# Tuning a nanobody against a helix-turn-helix protein

The starting design is a nanobody of 116 residues that rests its second binding loop, CDR2, and an adjoining face of its framework against a helix-turn-helix family protein from Bacilli. All structures and binding effects described here are computed, not measured.

Target sequence: MSVQENIKKIREAKGITQTSVAKYASLSEMQYYRLEKEAKKIDPNVLFYIAKFLGVDMNIFFNDELTDNVIKDFVK

Starting nanobody: QVQLQESGGGLVQPGGSLRLSCAASGDFFSTYQMGWYRQSPGKQRELVATIFSDGDTFHVYSVKGRFTISRENAKNAWYLQMNSLKPEDTGVYYCHAIRRTGRGSWGQGTQVTVSS

A model of the two together, with the target as the first chain:
Amino acid sequence: MSVQENIKKIREAKGITQTSVAKYASLSEMQYYRLEKEAKKIDPNVLFYIAKFLGVDMNIFFNDELTDNVIKDFVK
Amino acid sequence: QVQLQESGGGLVQPGGSLRLSCAASGDFFSTYQMGWYRQSPGKQRELVATIFSDGDTFHVYSVKGRFTISRENAKNAWYLQMNSLKPEDTGVYYCHAIRRTGRGSWGQGTQVTVSS
Repeated sequence: MSVQENIKKIREAKGITQTSVAKYASLSEMQYYRLEKEAKKIDPNVLFYIAKFLGVDMNIFFNDELTDNVIKDFVK
Repeated sequence: QVQLQESGGGLVQPGGSLRLSCAASGDFFSTYQMGWYRQSPGKQRELVATIFSDGDTFHVYSVKGRFTISRENAKNAWYLQMNSLKPEDTGVYYCHAIRRTGRGSWGQGTQVTVSS
């Protein structure tokens, strides 16, 4: 799974809209929509605010097993 | 570990106000971040507001200007002040705290009903 897919999985599991993350990370809705869809390098400053908003350490997005564990813990 | 108990829900008319409380027991100082979530019948639980460890806050657009998340460290508690309530705000409200270890805890929920 890509970093972008792992961000999306965590966001959806937490019931958080793209609009909310975009606003917190100082992105337009279109910029954030493309960020989740496109396999491009994400600006580390943007990734920092996404991780903060989603309540996870940034390294979680780079590890599929850690991402899945976060989702399981949150849903419980 | 932290254990959470919500209170302050109830039945209120449109335009009314409620104040939800989330009381923590156990290791309060390990809490890194707290959020209020709500769940309407047949829908997924959704974020309402978050307060971060640095005191920064975020409110989703549908509640911004009407709801205010806050923290009272002396009482080991978080609050959600809900003003100008609408029928759309009806649901079960949960607090969720994430500790510095990364683990989260949920409260049991408190029912908020906005109806005439």

Residues are numbered sequentially along each chain, without an antibody numbering scheme. In CDR2, Phe52 lies against target Tyr24, Lys52 and Phe53, while Phe58 covers target Ser20, Lys23, Tyr24 and Phe53. In the same loop, Asp54 forms a salt bridge with target Lys52, and Asp56 forms a hydrogen bond with target Tyr24.

The framework's Leu47 makes a backbone-to-backbone hydrogen bond with target Gly15 and touches target Ile16 and Phe53. Binder Tyr37, His96 and Trp106 gather around target Phe74, with Trp106 also bonding to its backbone.

## Step 1: Phe58→Leu

Computed binding goes down when Phe58→Leu is made in CDR2. The phenyl ring spans target Ser20, Lys23, Tyr24 and Phe53, whereas the leucine variant cannot be placed reliably on the target. Leucine is hydrophobic too, but it may be too small, or the wrong shape, to cover this patch. The starting design remains the incumbent, meaning the best design so far.

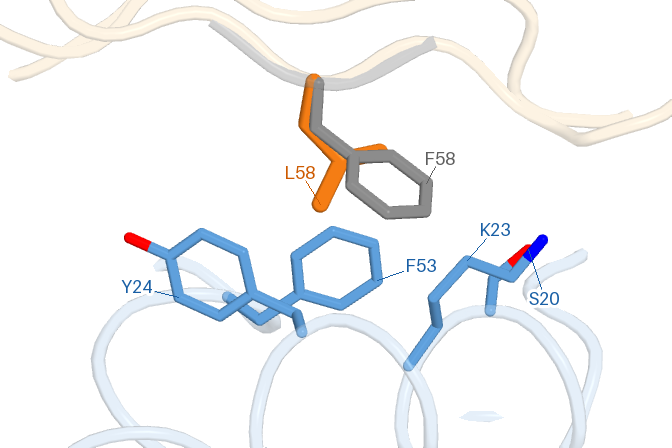
Phe58→Leu laid onto the earlier design's pose, with the old side chain in gray, the new one in orange, and target Ser20, Lys23, Tyr24 and Phe53 in blue. These views use one predicted model apiece and draw its polar contacts as dashes; the discussion ignores those that don't recur across predictions.

## Step 2: Arg103→Tyr

With Arg103→Tyr in CDR3, computed binding goes up. The arginine has no lasting contact with the target, but the tyrosine settles against target Val70 and Asp73. A fairly rigid ring probably offers a better packing surface here than a flexible charged chain, even with an acidic residue nearby. The mutation joins the incumbent.

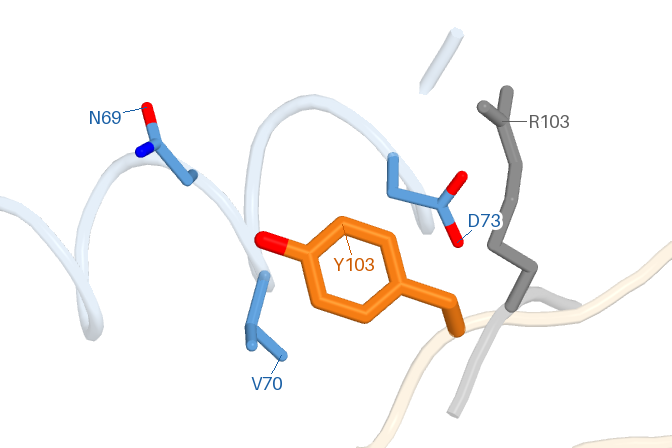
Arg103→Tyr beside target Asn69, Val70 and Asp73.

## Step 3: Phe52→Trp

The CDR2 mutation Phe52→Trp sends computed binding up sharply. Tryptophan keeps the packing against target Tyr24, Lys52 and Phe53 and adds a hydrogen bond to the backbone of target Lys52. Its indole ring carries an NH donor, which phenylalanine lacks.

Two other binder residues gain contacts: Gln33 bonds to the backbone of target Phe53, and Asp56 forms a salt bridge with target Lys52. The improvement may therefore come from this whole group of interactions. Trp52 is carried forward alongside Tyr103.

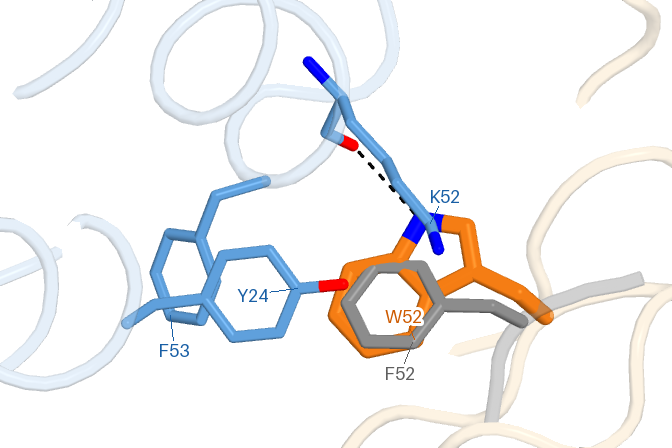
Phe52→Trp with target Tyr24, Lys52 and Phe53.

## Step 4: Tyr32→Arg

Tyr32→Arg, in CDR1, moves computed binding up. The tyrosine only grazes target Lys52, whereas arginine forms a hydrogen bond with the backbone of target Gly55 and a salt bridge with target Asp57. Its length and positively charged tip appear to suit this acidic loop. Binder Tyr103 loses a contact with target Asn69, but the balance is favorable, and the incumbent now carries Tyr32→Arg/Phe52→Trp/Arg103→Tyr.

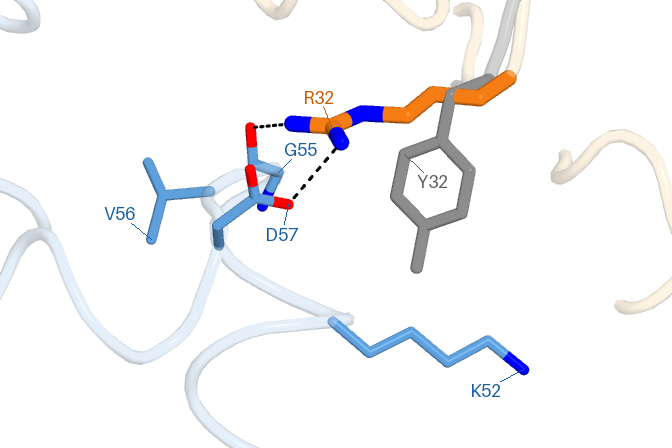
Tyr32→Arg near target Lys52, Gly55, Val56 and Asp57.

## Step 5: Phe58→Met

After Phe58→Met, computed binding goes down steeply. Methionine touches the same target residues as phenylalanine (Ser20, Lys23, Tyr24 and Phe53), and binder Gln33 even gains a hydrogen bond to the backbone of target Gly55. These contacts do not explain the loss. Possibly a flexible chain fits the patch less snugly than a flat ring. The incumbent keeps Phe58.

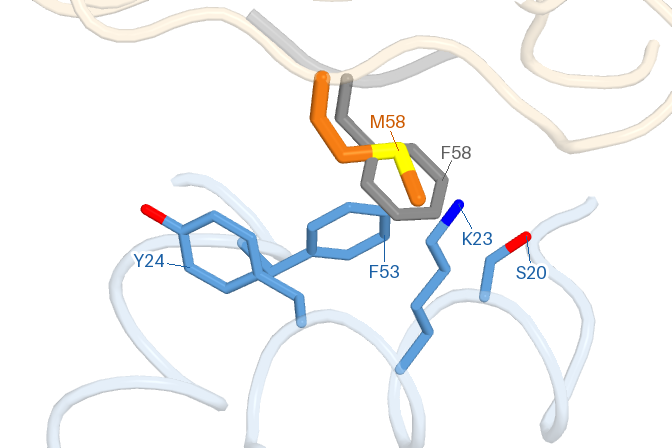
Phe58→Met against target Ser20, Lys23, Tyr24 and Phe53.

## Step 6: Arg32→Ile

Arg32→Ile takes computed binding down. Isoleucine is short and nonpolar, so it gives up both the salt bridge with target Asp57 and the hydrogen bond to target Gly55, and it finds no stable contact of its own. Binder Gln33 picks up a bond to the Gly55 backbone, evidently without making up the difference. The result supports the idea that reach and charge matter here, and Arg32 stays.

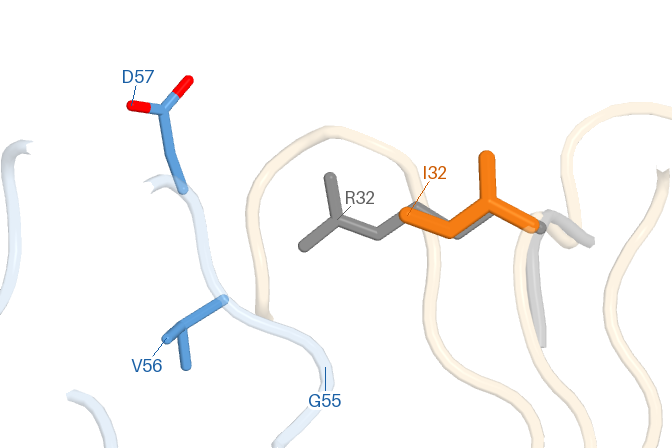
Arg32→Ile beside target Gly55, Val56 and Asp57.

## Step 7: Ile98→Thr

Computed binding is essentially unchanged by Ile98→Thr in CDR3. Isoleucine rests against target Gly55, which the smaller threonine hardly reaches. Elsewhere in the binder, Arg32 loses its hydrogen bond to the Gly55 backbone, Gln33 gains one, and Tyr103 regains contact with target Asn69. These small shifts may cancel out. With no clear gain, the incumbent retains Ile98.

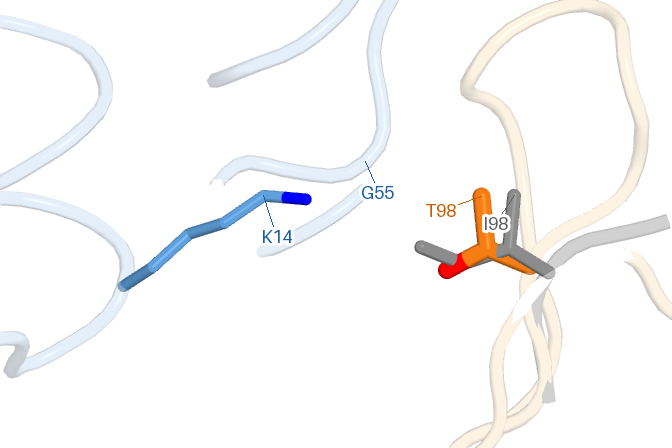
Ile98→Thr with target Lys14 and Gly55.

## Step 8: Phe58→Ser

With Phe58→Ser, computed binding goes a long way down. No dependable binding arrangement emerges for the variant, so its contacts cannot be read. A small polar side chain would presumably leave bare much of the target surface that phenylalanine covers, including the rings of Tyr24 and Phe53. The mutation is discarded.

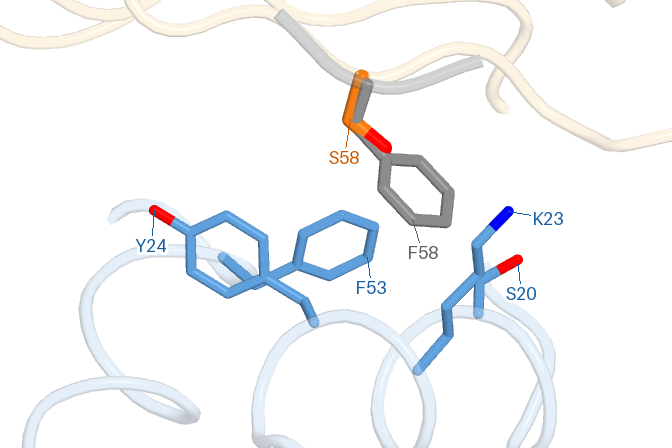
Phe58→Ser with target Ser20, Lys23, Tyr24 and Phe53.

## Step 9: Phe58→Asp

Phe58→Asp drives computed binding down sharply. The ring's packing is given up, and again the position of the nanobody becomes uncertain. Although target Lys23 offers an opposite charge nearby, the short aspartate would probably hold its carboxylate close to the target's aromatic residues, where shedding water is costly. The incumbent stands.

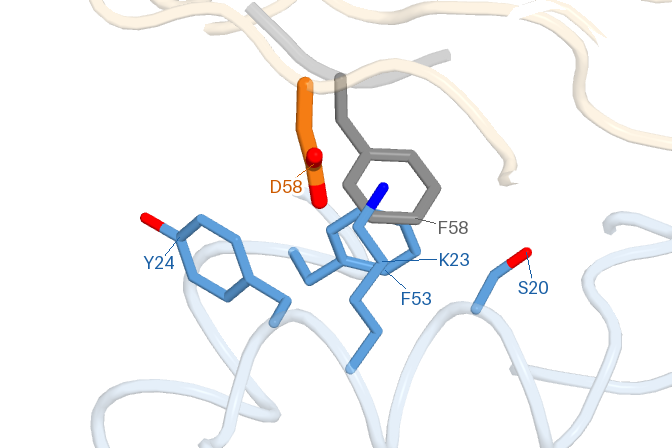
Phe58→Asp near target Ser20, Lys23, Tyr24 and Phe53.

## Step 10: Gly104→His

In CDR3, Gly104→His brings computed binding down by a large margin. Glycine makes a backbone hydrogen bond with target Asp73, and histidine exchanges it for contact with target Phe74. Glycine allows close approaches and backbone angles that other residues resist, so adding a side chain may distort the loop. Gly104 is retained.

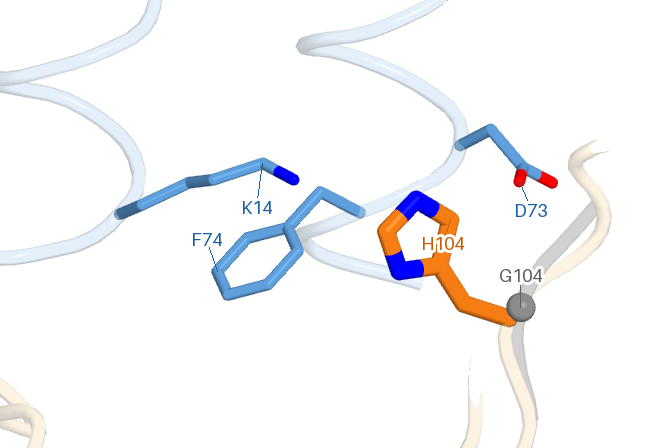
Gly104→His among target Lys14, Asp73 and Phe74.

## Step 11: Phe58→Trp

Computed binding goes down heavily with Phe58→Trp. The larger ring still touches target Ser20 and Phe53 but loses Lys23 and Tyr24. Two framework hydrogen bonds also disappear, from binder Gln44 to the backbone of target Glu12 and from binder Leu47 to target Gly15, although binder Gln33 gains one to target Gly55.

This pattern suggests that the extra bulk shifts the framework away from the target. The substitution that helps at binder position 52 thus fails at position 58, and it is not kept.

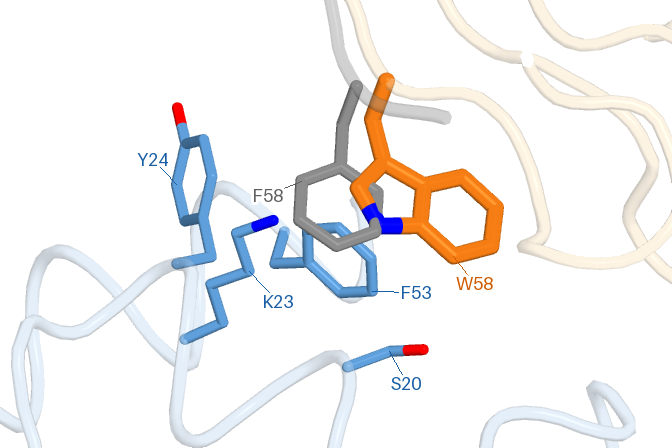
Phe58→Trp beside target Ser20, Lys23, Tyr24 and Phe53.

## Step 12: Phe58→Tyr

Phe58→Tyr moves computed binding down. Tyrosine preserves the contacts with target Ser20, Lys23 and Phe53 but loses the one with Tyr24. Its similar ring may explain why the penalty is milder than for tryptophan, yet even an added hydroxyl seems to disturb the fit. The incumbent is unchanged.

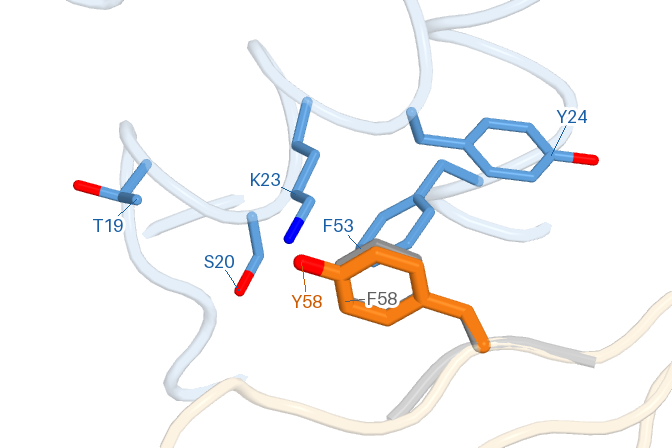
Phe58→Tyr with target Thr19, Ser20, Lys23, Tyr24 and Phe53.

## Step 13: Phe58→Glu

When Phe58→Glu is made, computed binding goes down. Glutamate loses contact with target Ser20, but it forms a salt bridge with target Lys23 and still lies against Tyr24 and Phe53. Being one methylene longer than aspartate may let it carry its charge out to the lysine, which would account for the smaller loss. Phenylalanine nevertheless keeps its place.

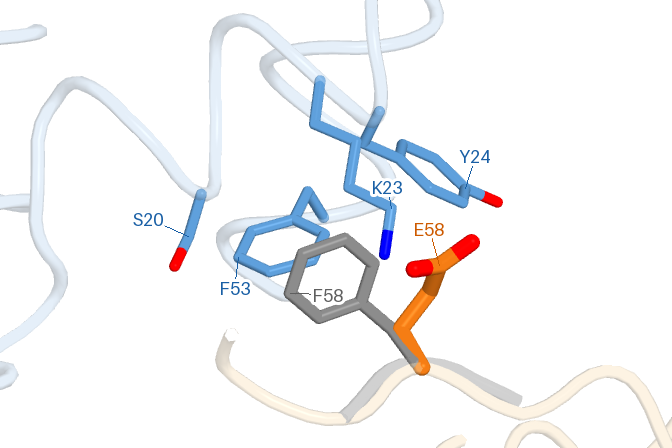
Phe58→Glu against target Ser20, Lys23, Tyr24 and Phe53.

## Step 14: Trp52→Tyr

Trp52→Tyr sends computed binding far down. Tyrosine still touches target Tyr24 and Lys52, but both the packing against target Phe53 and the hydrogen bond to the Lys52 backbone are gone. Binder Gln33 also loses its bond to the Phe53 backbone. Since phenylalanine and tyrosine each fall well short, this site appears to favor the size of the indole and the placement of its donor. Trp52 remains.

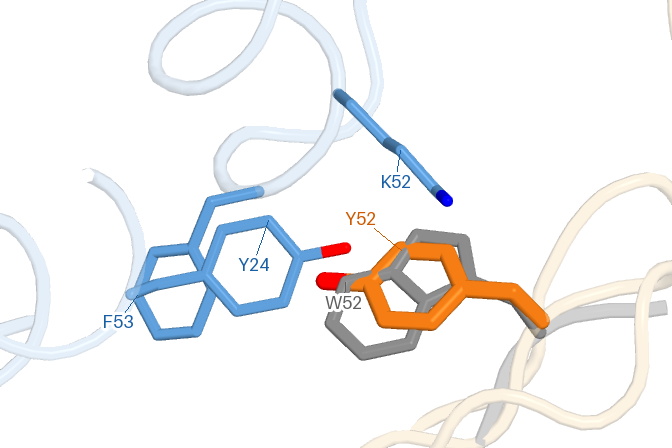
Trp52→Tyr beside target Tyr24, Lys52 and Phe53.

## Step 15: Phe58→Lys

Following Phe58→Lys, computed binding goes down sharply. The variant has no trustworthy docked structure, so any explanation is tentative. Lysine removes the ring that covers the target's aromatic patch and would also bring a positive charge close to target Lys23. The mutation is dropped.

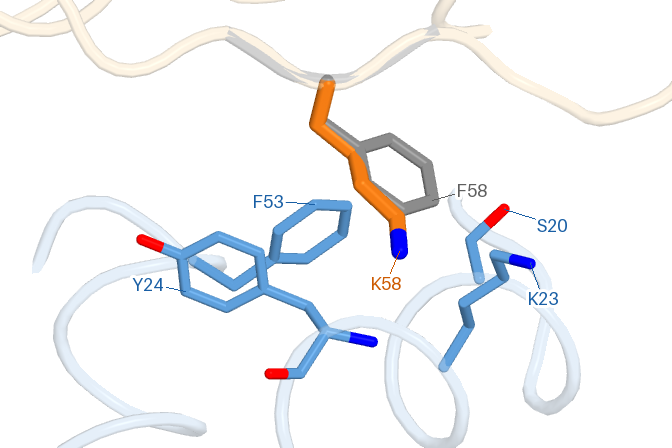
Phe58→Lys laid onto the earlier design's pose, with target Ser20, Lys23, Tyr24 and Phe53.

## Step 16: Asp56→Leu

The CDR2 mutation Asp56→Leu pulls computed binding down steeply. Aspartate ties together two target residues, through a hydrogen bond to Tyr24 and a salt bridge with Lys52. Leucine has a similar branched shape but can make neither interaction, and it holds no consistent contact with the target. The carboxylate is probably what matters, and Asp56 stays.

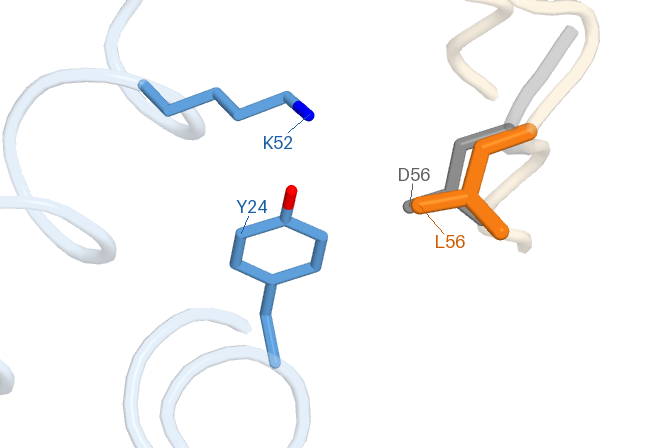
Asp56→Leu near target Tyr24 and Lys52.

## Step 17: Thr50→Arg

Computed binding goes down greatly with Thr50→Arg in CDR2. Threonine only brushes target Phe53, whereas arginine forms a hydrogen bond with its backbone. Binder Gln33, however, loses its own bond to that backbone and bonds to target Gly55 instead. This exchange alone hardly explains so large a loss. A long, charged side chain may simply crowd a largely nonpolar part of the interface. Thr50 is kept.

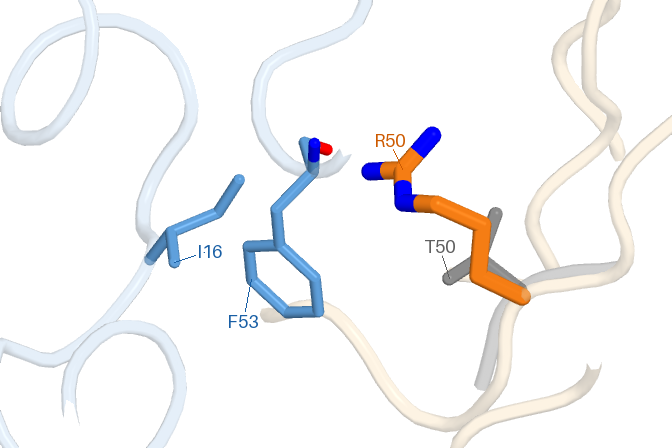
Thr50→Arg with target Ile16 and Phe53.

## The final design

The best design carries Tyr32→Arg/Phe52→Trp/Arg103→Tyr. Its computed binding is far above that of the starting nanobody, and its interface is predicted with confidence. Tyr103 is not among the firm contacts of the final model, so its structural role is less certain than those of Arg32 and Trp52.

Final nanobody: QVQLQESGGGLVQPGGSLRLSCAASGDFFSTRQMGWYRQSPGKQRELVATIWSDGDTFHVYSVKGRFTISRENAKNAWYLQMNSLKPEDTGVYYCHAIRRTGYGSWGQGTQVTVSS

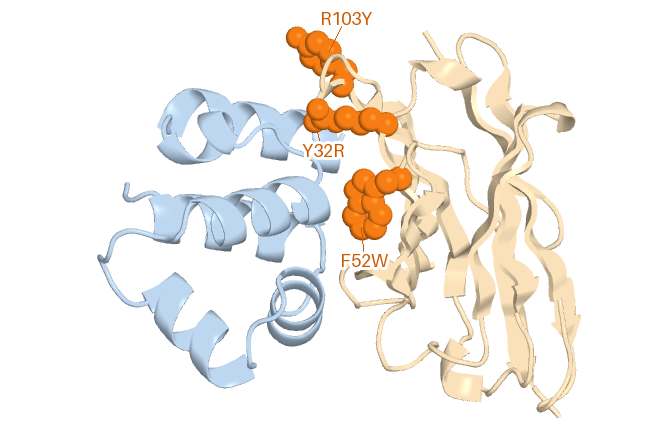
The whole final complex, with the target in pale blue, the binder in pale orange, and the side chains that differ from the start as orange spheres.

## What this target wants from a binder

The predictions favor two distinct aromatic side chains over target Tyr24 and Phe53. Binder position 52 does best with tryptophan, which both packs and bonds to the target backbone. Position 58 does best with phenylalanine, which outperforms every smaller, larger, flexible or charged replacement tried.

Around this core, the models favor complementary charges: binder Asp56 toward target Tyr24 and Lys52, and binder Arg32 toward target Gly55 and Asp57. Tyrosine is preferred to arginine at binder position 103, while position 98 accepts isoleucine or threonine. Binder Gln33, Gln44, Leu47 and Asp54 also support the modelled interface, as do Tyr37, His96 and Trp106 around target Phe74, although no mutation tests them directly.

The changes to avoid, on these predictions, are replacing binder Phe58, shrinking Trp52, putting aliphatic side chains in place of Arg32 or Asp56, and adding bulk such as arginine at Thr50 or histidine at Gly104.